Q: A glutamate juts from a loop just beyond a helix, at the site where an antibody Fv is modelled on a bacterial peptide carrier protein.

The target sequence is MDNVAQQPAEDLRRWLIDRVAGYVERPADGIDPSVPLGEYGLDSVLALAMASEIEDHLAISIDPAVLWDHPTIDALTTFLTTA

The starting Fv is VH: QVQLVQSGAEVKKPGSSVKVSCKASGGTFSSATLSWVRQAPGQGLEWMGRIVPSVDIANYAQKFQGRVTITADESTSTAYMELSSLRSEDTAVYYCASRISSPSDPDDWSFIWGQGTMVTVSS VL: DIQMTQSPSSLSASVGDRVTITCRASQGISKVLAWYQQKPGKAPKLLIYDASSLHTGVPSRFSGSGSGTDFTFTISSLQPEDIATYYCQQKKDTPYTFGGGTKVEIK

Co-folded model of the target and the binder:
Amino acid sequence: MDNVAQQPAEDLRRWLIDRVAGYVERPADGIDPSVPLGEYGLDSVLALAMASEIEDHLAISIDPAVLWDHPTIDALTTFLTTA
Amino acid sequence: QVQLVQSGAEVKKPGSSVKVSCKASGGTFSSATLSWVRQAPGQGLEWMGRIVPSVDIANYAQKFQGRVTITADESTSTAYMELSSLRSEDTAVYYCASRISSPSDPDDWSFIWGQGTMVTVSS
Amino acid sequence: DIQMTQSPSSLSASVGDRVTITCRASQGISKVLAWYQQKPGKAPKLLIYDASSLHTGVPSRFSGSGSGTDFTFTISSLQPEDIATYYCQQKKDTPYTFGGGTKVEIK
Repeated sequence: MDNVAQQPAEDLRRWLIDRVAGYVERPADGIDPSVPLGEYGLDSVLALAMASEIEDHLAISIDPAVLWDHPTIDALTTFLTTA
Repeated sequence: QVQLVQSGAEVKKPGSSVKVSCKASGGTFSSATLSWVRQAPGQGLEWMGRIVPSVDIANYAQKFQGRVTITADESTSTAYMELSSLRSEDTAVYYCASRISSPSDPDDWSFIWGQGTMVTVSS
Repeated sequence: DIQMTQSPSSLSASVGDRVTITCRASQGISKVLAWYQQKPGKAPKLLIYDASSLHTGVPSRFSGSGSGTDFTFTISSLQPEDIATYYCQQKKDTPYTFGGGTKVEIK
């Protein structure tokens, strides 16, 4: 059963902020979870890498297109915790 | 403490290939990218490409597409850049650059450049 | 490809002078711009990321500003150890292009 983890949405949001910060090479406190990730320079290859990490972290399968459909950390967190 | 250590200088003939290594020491590649940048004598910095080691996918500047291959080995924390069909205008210092996190605190990181590798292409 | 036009290509100033360097991007890059210092014979060193944020350990006399296409780097009071070439780099889209560099010398 592909099931989004039962963990609080805040833990996932923080984890996503930390991953994005690494990919776009800036401190985590410089990432606004309401800003579209493309504004930070997250490109299609980095989105693929991020999707792969999400799959491993949550033990689920996702289409990388999810990051285009939910292009902010807030939107992605909502999708991953409610889908 | 944390640094990127590159392989030594090389002298190459035109038409040959060179492979430069870049090893993280005192830390690991974070979930970041690693870039290769070159600088010809007396010239500016030129971005060559980037690898995302976790998915083993590289992007190259169009100028180098077809001649450059960037790879990484996460188990040894080492990245490689191979440039083929060398010409005299490929004479340059080649740098790797990446974000590296401290082993004791993943939130404590620096953006680090390797020391550079001089590649001289001469007939 | 995003072109980065950096000016001036070189400058001479006295110790204590304010030094200003500009970069213009050929298209919007938000704030995804870094400034590097390269001393002769050394690898570049990151000074500023996100157009205005100082990297750890960088003296406060260095600053940056701008967003979109127009960016400025300032040394508020030039010191002898600031003799170097300075580069901007955009990291919005690959290829992550550099400006042409600005060589800073002491009169």

How does the Fv meet that glutamate?

A: That is target E25, which hydrogen-bonds to HC T33 and forms a salt bridge with LC K91. HC and LC mark the binder's heavy and light chains, each numbered sequentially; residues without a prefix are the target's. Every structure and binding verdict here comes from computation, not experiment.

Q: What does HC V52->I/HC S54->A/LC K92->R do?

A: Predicted affinity falls. In CDR-H2, HC I52 presses on Y23 and L46, which valine only grazed, while HC A54 hardly reaches E53. In CDR-L3, LC R92 trades packing on E39 for a hydrogen bond to the G38 backbone. These contacts do not single out a culprit.

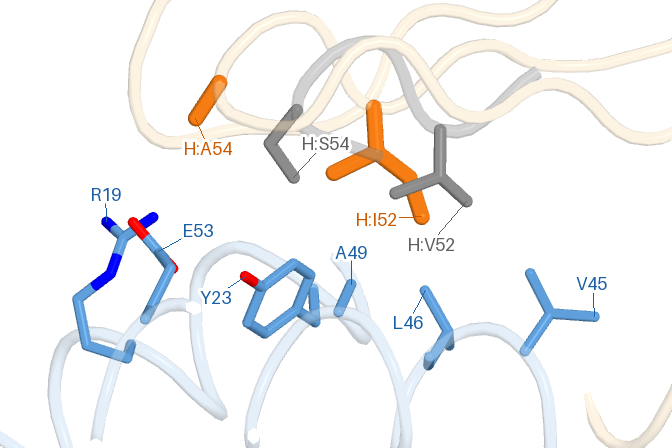
HC V52->I/HC S54->A near target Y23, L46, A49 and E53, with old side chains gray, new ones orange and target residues blue. Throughout, dashed lines are the polar contacts of just the one model drawn; the discussion ignores those that don't recur across predictions.

Q: And HC S101->E, in CDR-H3?

A: Predicted affinity holds level, and the starting design stays. Neither serine nor glutamate makes lasting contact with the target, so the added charge seems to have no partner.

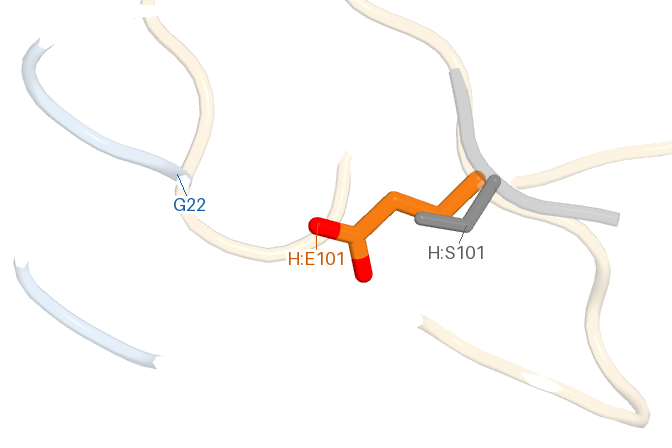
HC S101->E, shown with target G22.

Q: How does HC S54->R/LC T94->S fare?

A: It is more likely to bind, by the model, and becomes the best design so far. HC S54 only brushed Y23 and A49; arginine reaches E53, packing against it and forming a salt bridge, despite the like charge of R19 nearby. LC position 94 skims D43 either way. The arginine's reach is the likelier cause, though neither edit is tested alone.

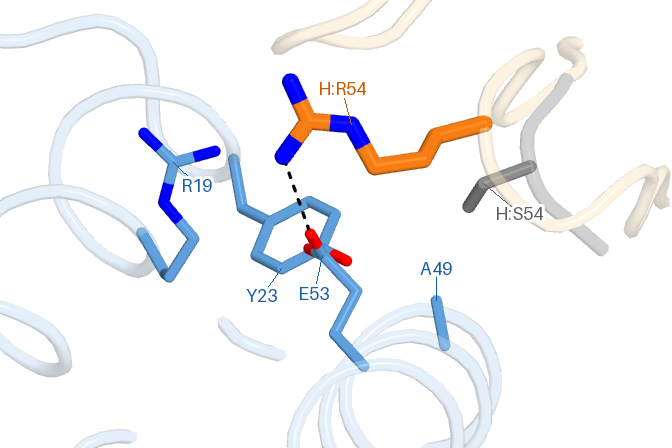
HC S54->R with target R19, Y23, A49 and E53.

Q: What about HC W109->I/LC Y49->D?

A: Predicted affinity falls sharply. HC W109 in CDR-H3 and LC Y49 in the framework both lay against R26 and P27. Isoleucine loses steady contact, and aspartate only edges up to E25. Broad rings suit the flat faces of arginine and proline, so removing both probably uncovers this loop.

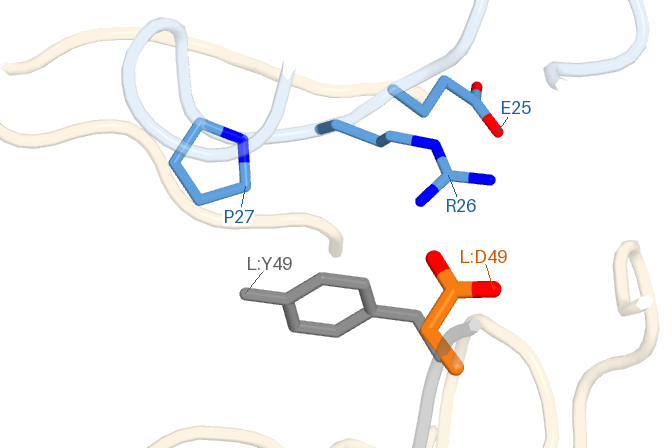
LC Y49->D beside target E25, R26 and P27.

Q: What happens with LC D93->R, in CDR-L3?

A: The mutant is less likely to bind, by the model. The aspartate sat near D43, a like charge, but arginine finds no steady partner there. LC S30 also loses its hydrogen bond to the E39 backbone, which may outweigh any relief from repulsion.

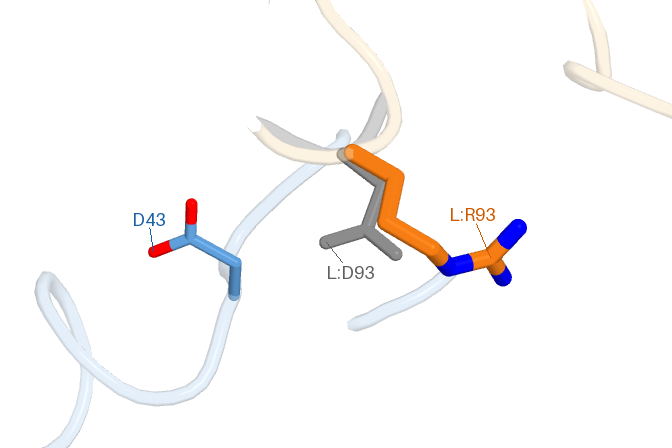
LC D93->R, shown with target D43.

Q: And HC D107->Y/LC D50->E?

A: There is a large fall in predicted affinity. HC Y107 rests on A28 and D29, where aspartate scarcely met A28, and LC E50 in CDR-L2 keeps the salt bridge to R26 while adding packing. However, backbone hydrogen bonds from HC R99 to A21 and LC K92 to G38 disappear. The larger side chains may disturb the fit.

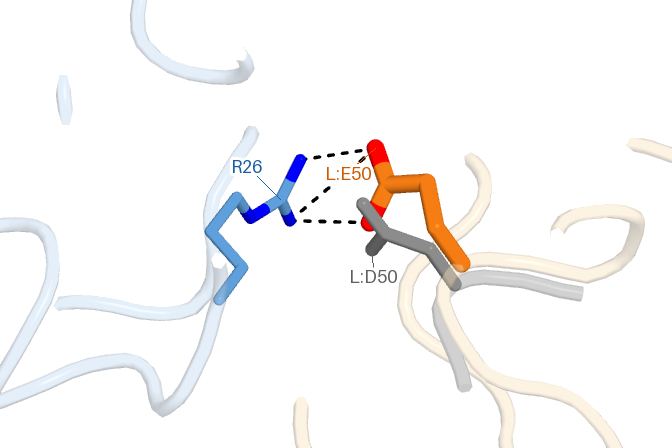
LC D50->E beside target R26.

Q: What comes of HC I57->K, in CDR-H2?

A: Predicted affinity falls. Isoleucine packed on A49; lysine lies along V45 and L48 instead, and HC R50 loses its packing on V45 and L46. A charged side chain probably suits this nonpolar helix face poorly.

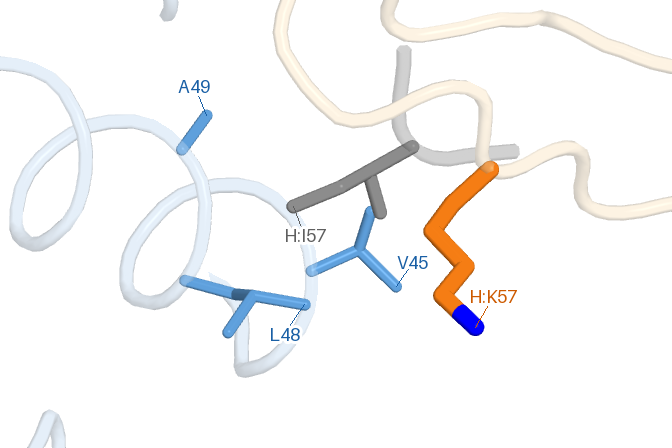
HC I57->K with target V45, L48 and A49.

Q: How about HC R99->F, in CDR-H3?

A: Predicted affinity rises, making this the best design so far. Arginine hydrogen-bonded to the backbones of A21 and R26 and leaned on E25. Phenylalanine gives up those bonds and nestles against G22, E25, R26 and P27. Glycine leaves room for a ring to come close, and that fit apparently outweighs the polar bonds. HC R54 also shifts, reaching the S52 backbone.

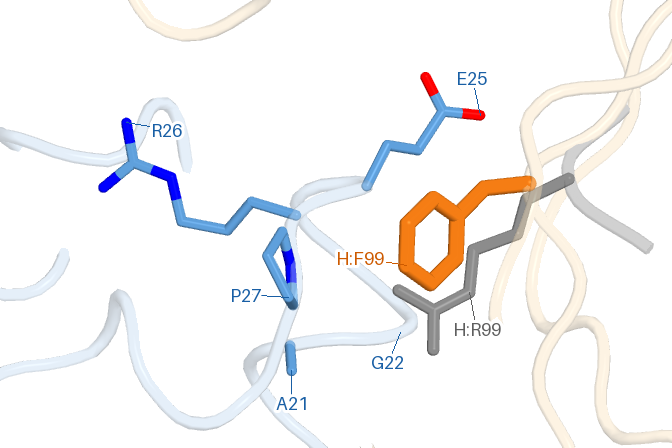
HC R99->F among target A21, G22, E25, R26 and P27.

Q: What does HC W109->D do?

A: By the model, binding becomes less likely. Tryptophan covered P27, whereas aspartate only brushes P27 and A28. As this edit comes alone, it supports a role for the large ring, which a small charged group seems unable to fill.

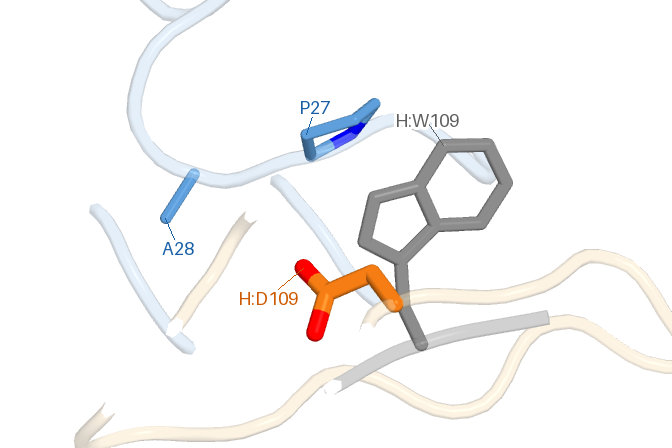
HC W109->D beside target P27 and A28.

Q: And HC R54->E/HC W109->M?

A: Predicted affinity falls. HC R54 lay along A49, S52 and E53, hydrogen-bonding to S52 and forming a salt bridge with D56. Glutamate keeps only the packing on E53, placing two negative charges together. HC M109 leaves P27 and just grazes G22. Either edit could be responsible.

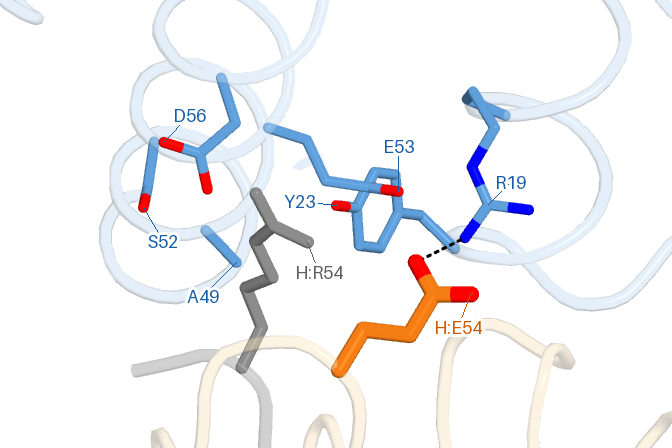
HC R54->E with target R19, A49, S52, E53 and D56.

Q: How does HC T33->I/LC K31->N/LC D50->G turn out?

A: Predicted affinity rises, and all three edits carry forward in the best design so far. In CDR-H1, HC I33 swaps threonine's hydrogen bond to E25 for packing on Y23 and E25. In CDR-L1, LC N31 hydrogen-bonds to R26, where lysine had no steady contact. LC G50 gives up the salt bridge to R26, while LC Y49 now packs on that arginine. Removing a positive charge near R26 and covering Y23 may both help, but the credit cannot be divided.

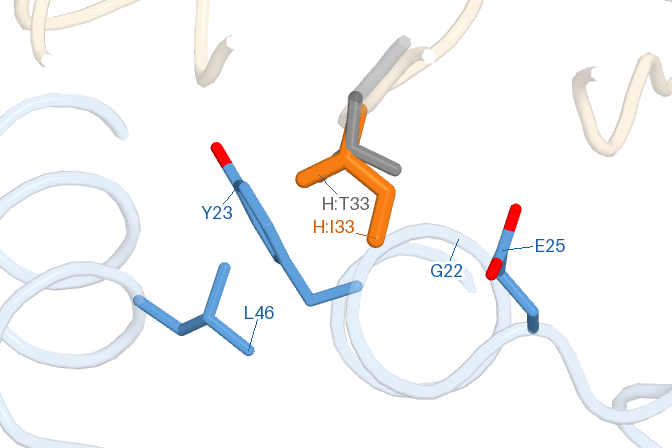
HC T33->I with target G22, Y23, E25 and L46.

Q: What about HC R54->K/HC D107->G/LC Y49->K?

A: This mutant is far less likely to bind, by the model. HC K54 keeps the helix packing and the D56 salt bridge but loses the hydrogen bonds to S52. HC G107 trades slight contact with A28 and D29 for slight contact with D18. LC K49 still lies on R26 and P27, but replaces a ring with a positive charge beside arginine. That mismatch, or a CDR-H3 loosened by glycine, might contribute.

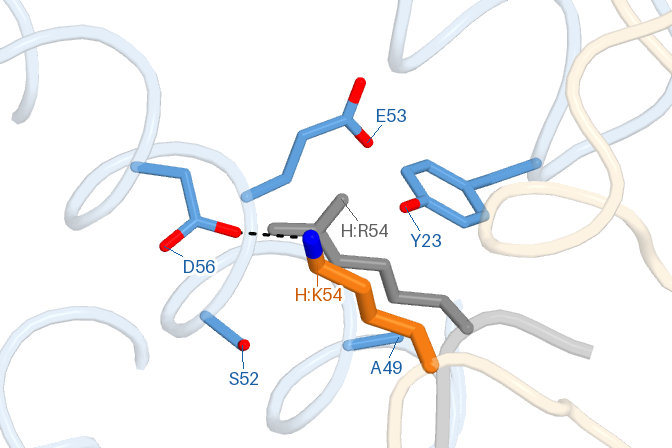
HC R54->K with target A49, S52, E53 and D56.

Q: What happens with HC R54->L?

A: Predicted affinity barely moves, so arginine stays. Leucine packs on A49 and E53 without the S52 hydrogen bonds or the D56 salt bridge. This suggests that covering the helix can serve as well as those polar contacts.

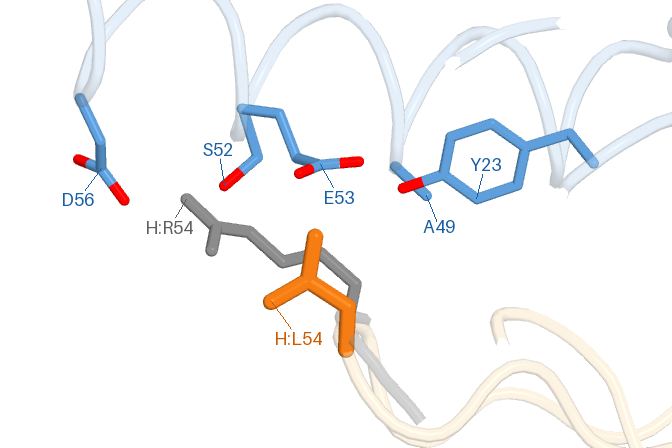
HC R54->L with target A49, S52, E53 and D56.

Q: And HC R50->P/HC V55->T, both in CDR-H2?

A: The model makes this one less likely to bind. Proline loses arginine's salt bridge to D43 and its packing on L46. HC V55 sat against L48 and A49, whereas the more polar threonine only skims A49, S52 and E53. Both edits thin the nonpolar contact, and proline may also strain the backbone.

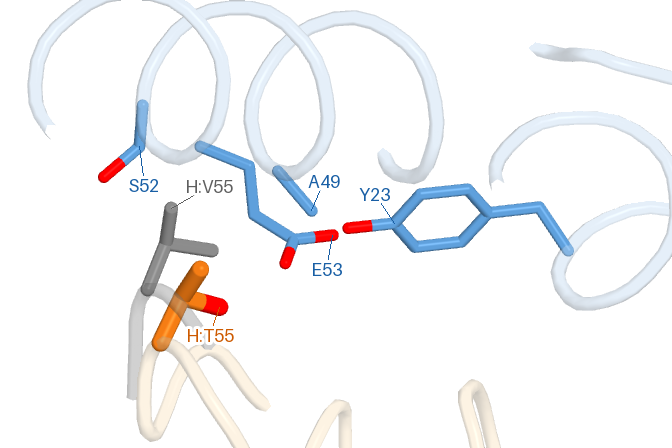
HC V55->T near target A49, S52 and E53, with the old binder laid onto the new pose.

Q: How does HC R54->F fare?

A: Predicted affinity is about unchanged, and arginine again stays. The ring rests on S52 and E53, with no hydrogen bond or salt bridge. As with leucine, bulk against the helix appears sufficient.

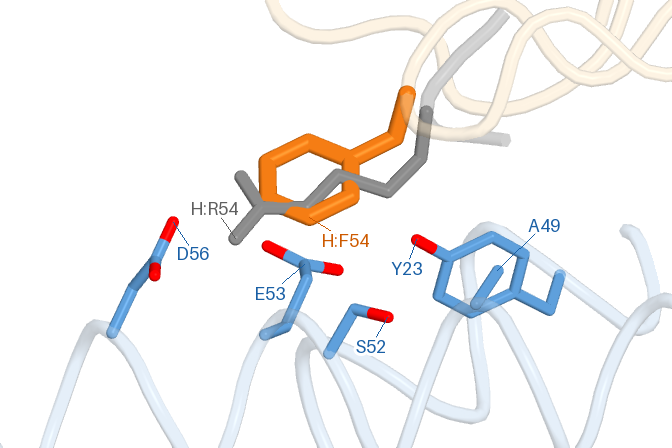
HC R54->F with target A49, S52, E53 and D56.

Q: What about LC Y96->F, in CDR-L3?

A: The mutant is about as likely to bind, by the model, and is not kept. Tyrosine only grazed D43 and L46, and phenylalanine makes no lasting contact, so the hydroxyl seems to add little.

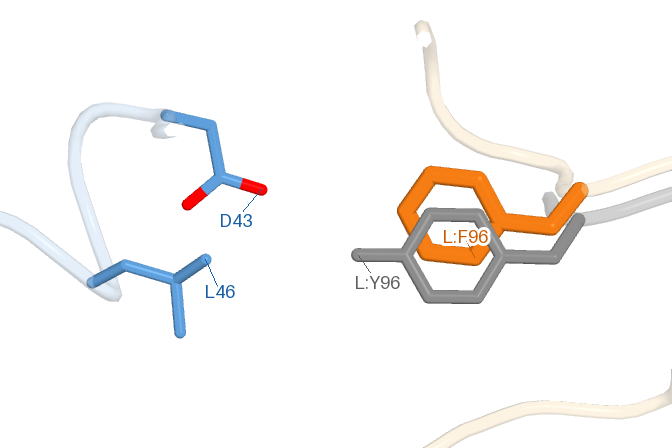
LC Y96->F near target D43 and L46.

Q: And HC R50->F/HC N59->M/LC K92->S?

A: Predicted affinity stays level, so the best design so far stands. HC F50 loses the D43 salt bridge but covers V45 and L46, and HC M59 packs on V45, which asparagine hardly reached. LC S92 leaves E39 and skims G41 and D43. Added nonpolar packing may offset the lost contacts.

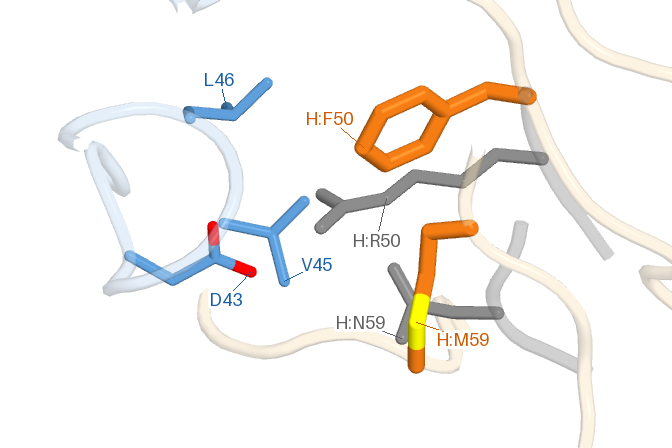
HC R50->F/HC N59->M with target D43, V45 and L46.

Q: Which design is best overall?

A: The one carrying HC T33->I/HC S54->R/HC R99->F/LC K31->N/LC D50->G/LC T94->S. Its predicted affinity is far above that of the start, and its interface is modelled with confidence.

Its sequence is VH: QVQLVQSGAEVKKPGSSVKVSCKASGGTFSSAILSWVRQAPGQGLEWMGRIVPRVDIANYAQKFQGRVTITADESTSTAYMELSSLRSEDTAVYYCASFISSPSDPDDWSFIWGQGTMVTVSS VL: DIQMTQSPSSLSASVGDRVTITCRASQGISNVLAWYQQKPGKAPKLLIYGASSLHTGVPSRFSGSGSGTDFTFTISSLQPEDIATYYCQQKKDSPYTFGGGTKVEIK

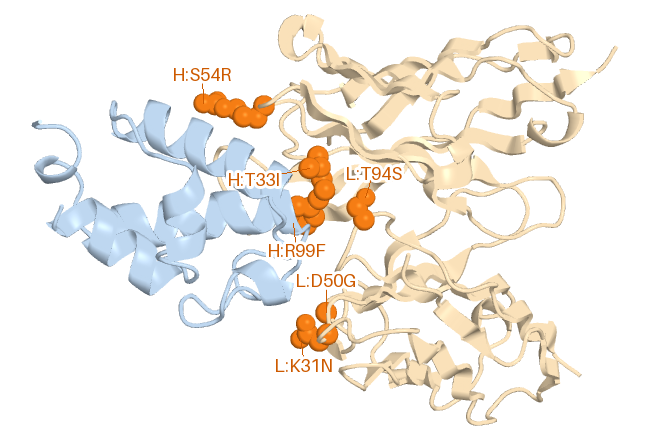
The whole final complex, with the target pale blue, the binder pale orange and side chains that differ from the start as orange spheres.

Q: What does this target want from a binder?

A: The predictions favor rings over the stretch from A21 to P27. Phenylalanine at HC 99 and tryptophan at HC 109 have the clearest support, each from a single edit; the evidence for tyrosine at LC 49 comes only from combined edits. Around them, HC I33 covers Y23, LC K91 pairs with E25, and neutral LC N31 hydrogen-bonds to R26.

On the helix face bearing V45, L46, L48 and A49, the predictions favor nonpolar side chains such as HC V52, HC V55 and HC I57. HC 50 seems to need a side chain that reaches L46, whether arginine or phenylalanine. HC 54 appears to need bulk near E53, with arginine, leucine and phenylalanine about equal.

The predictions argue against lysine at HC 57, arginine at LC 93 and aspartate at HC 109. With less certainty, since other edits come along, they disfavor glutamate at HC 54, proline at HC 50, charge at LC 49 and replacing HC D107. Throughout, close packing often appears to serve as well as a salt bridge or hydrogen bond.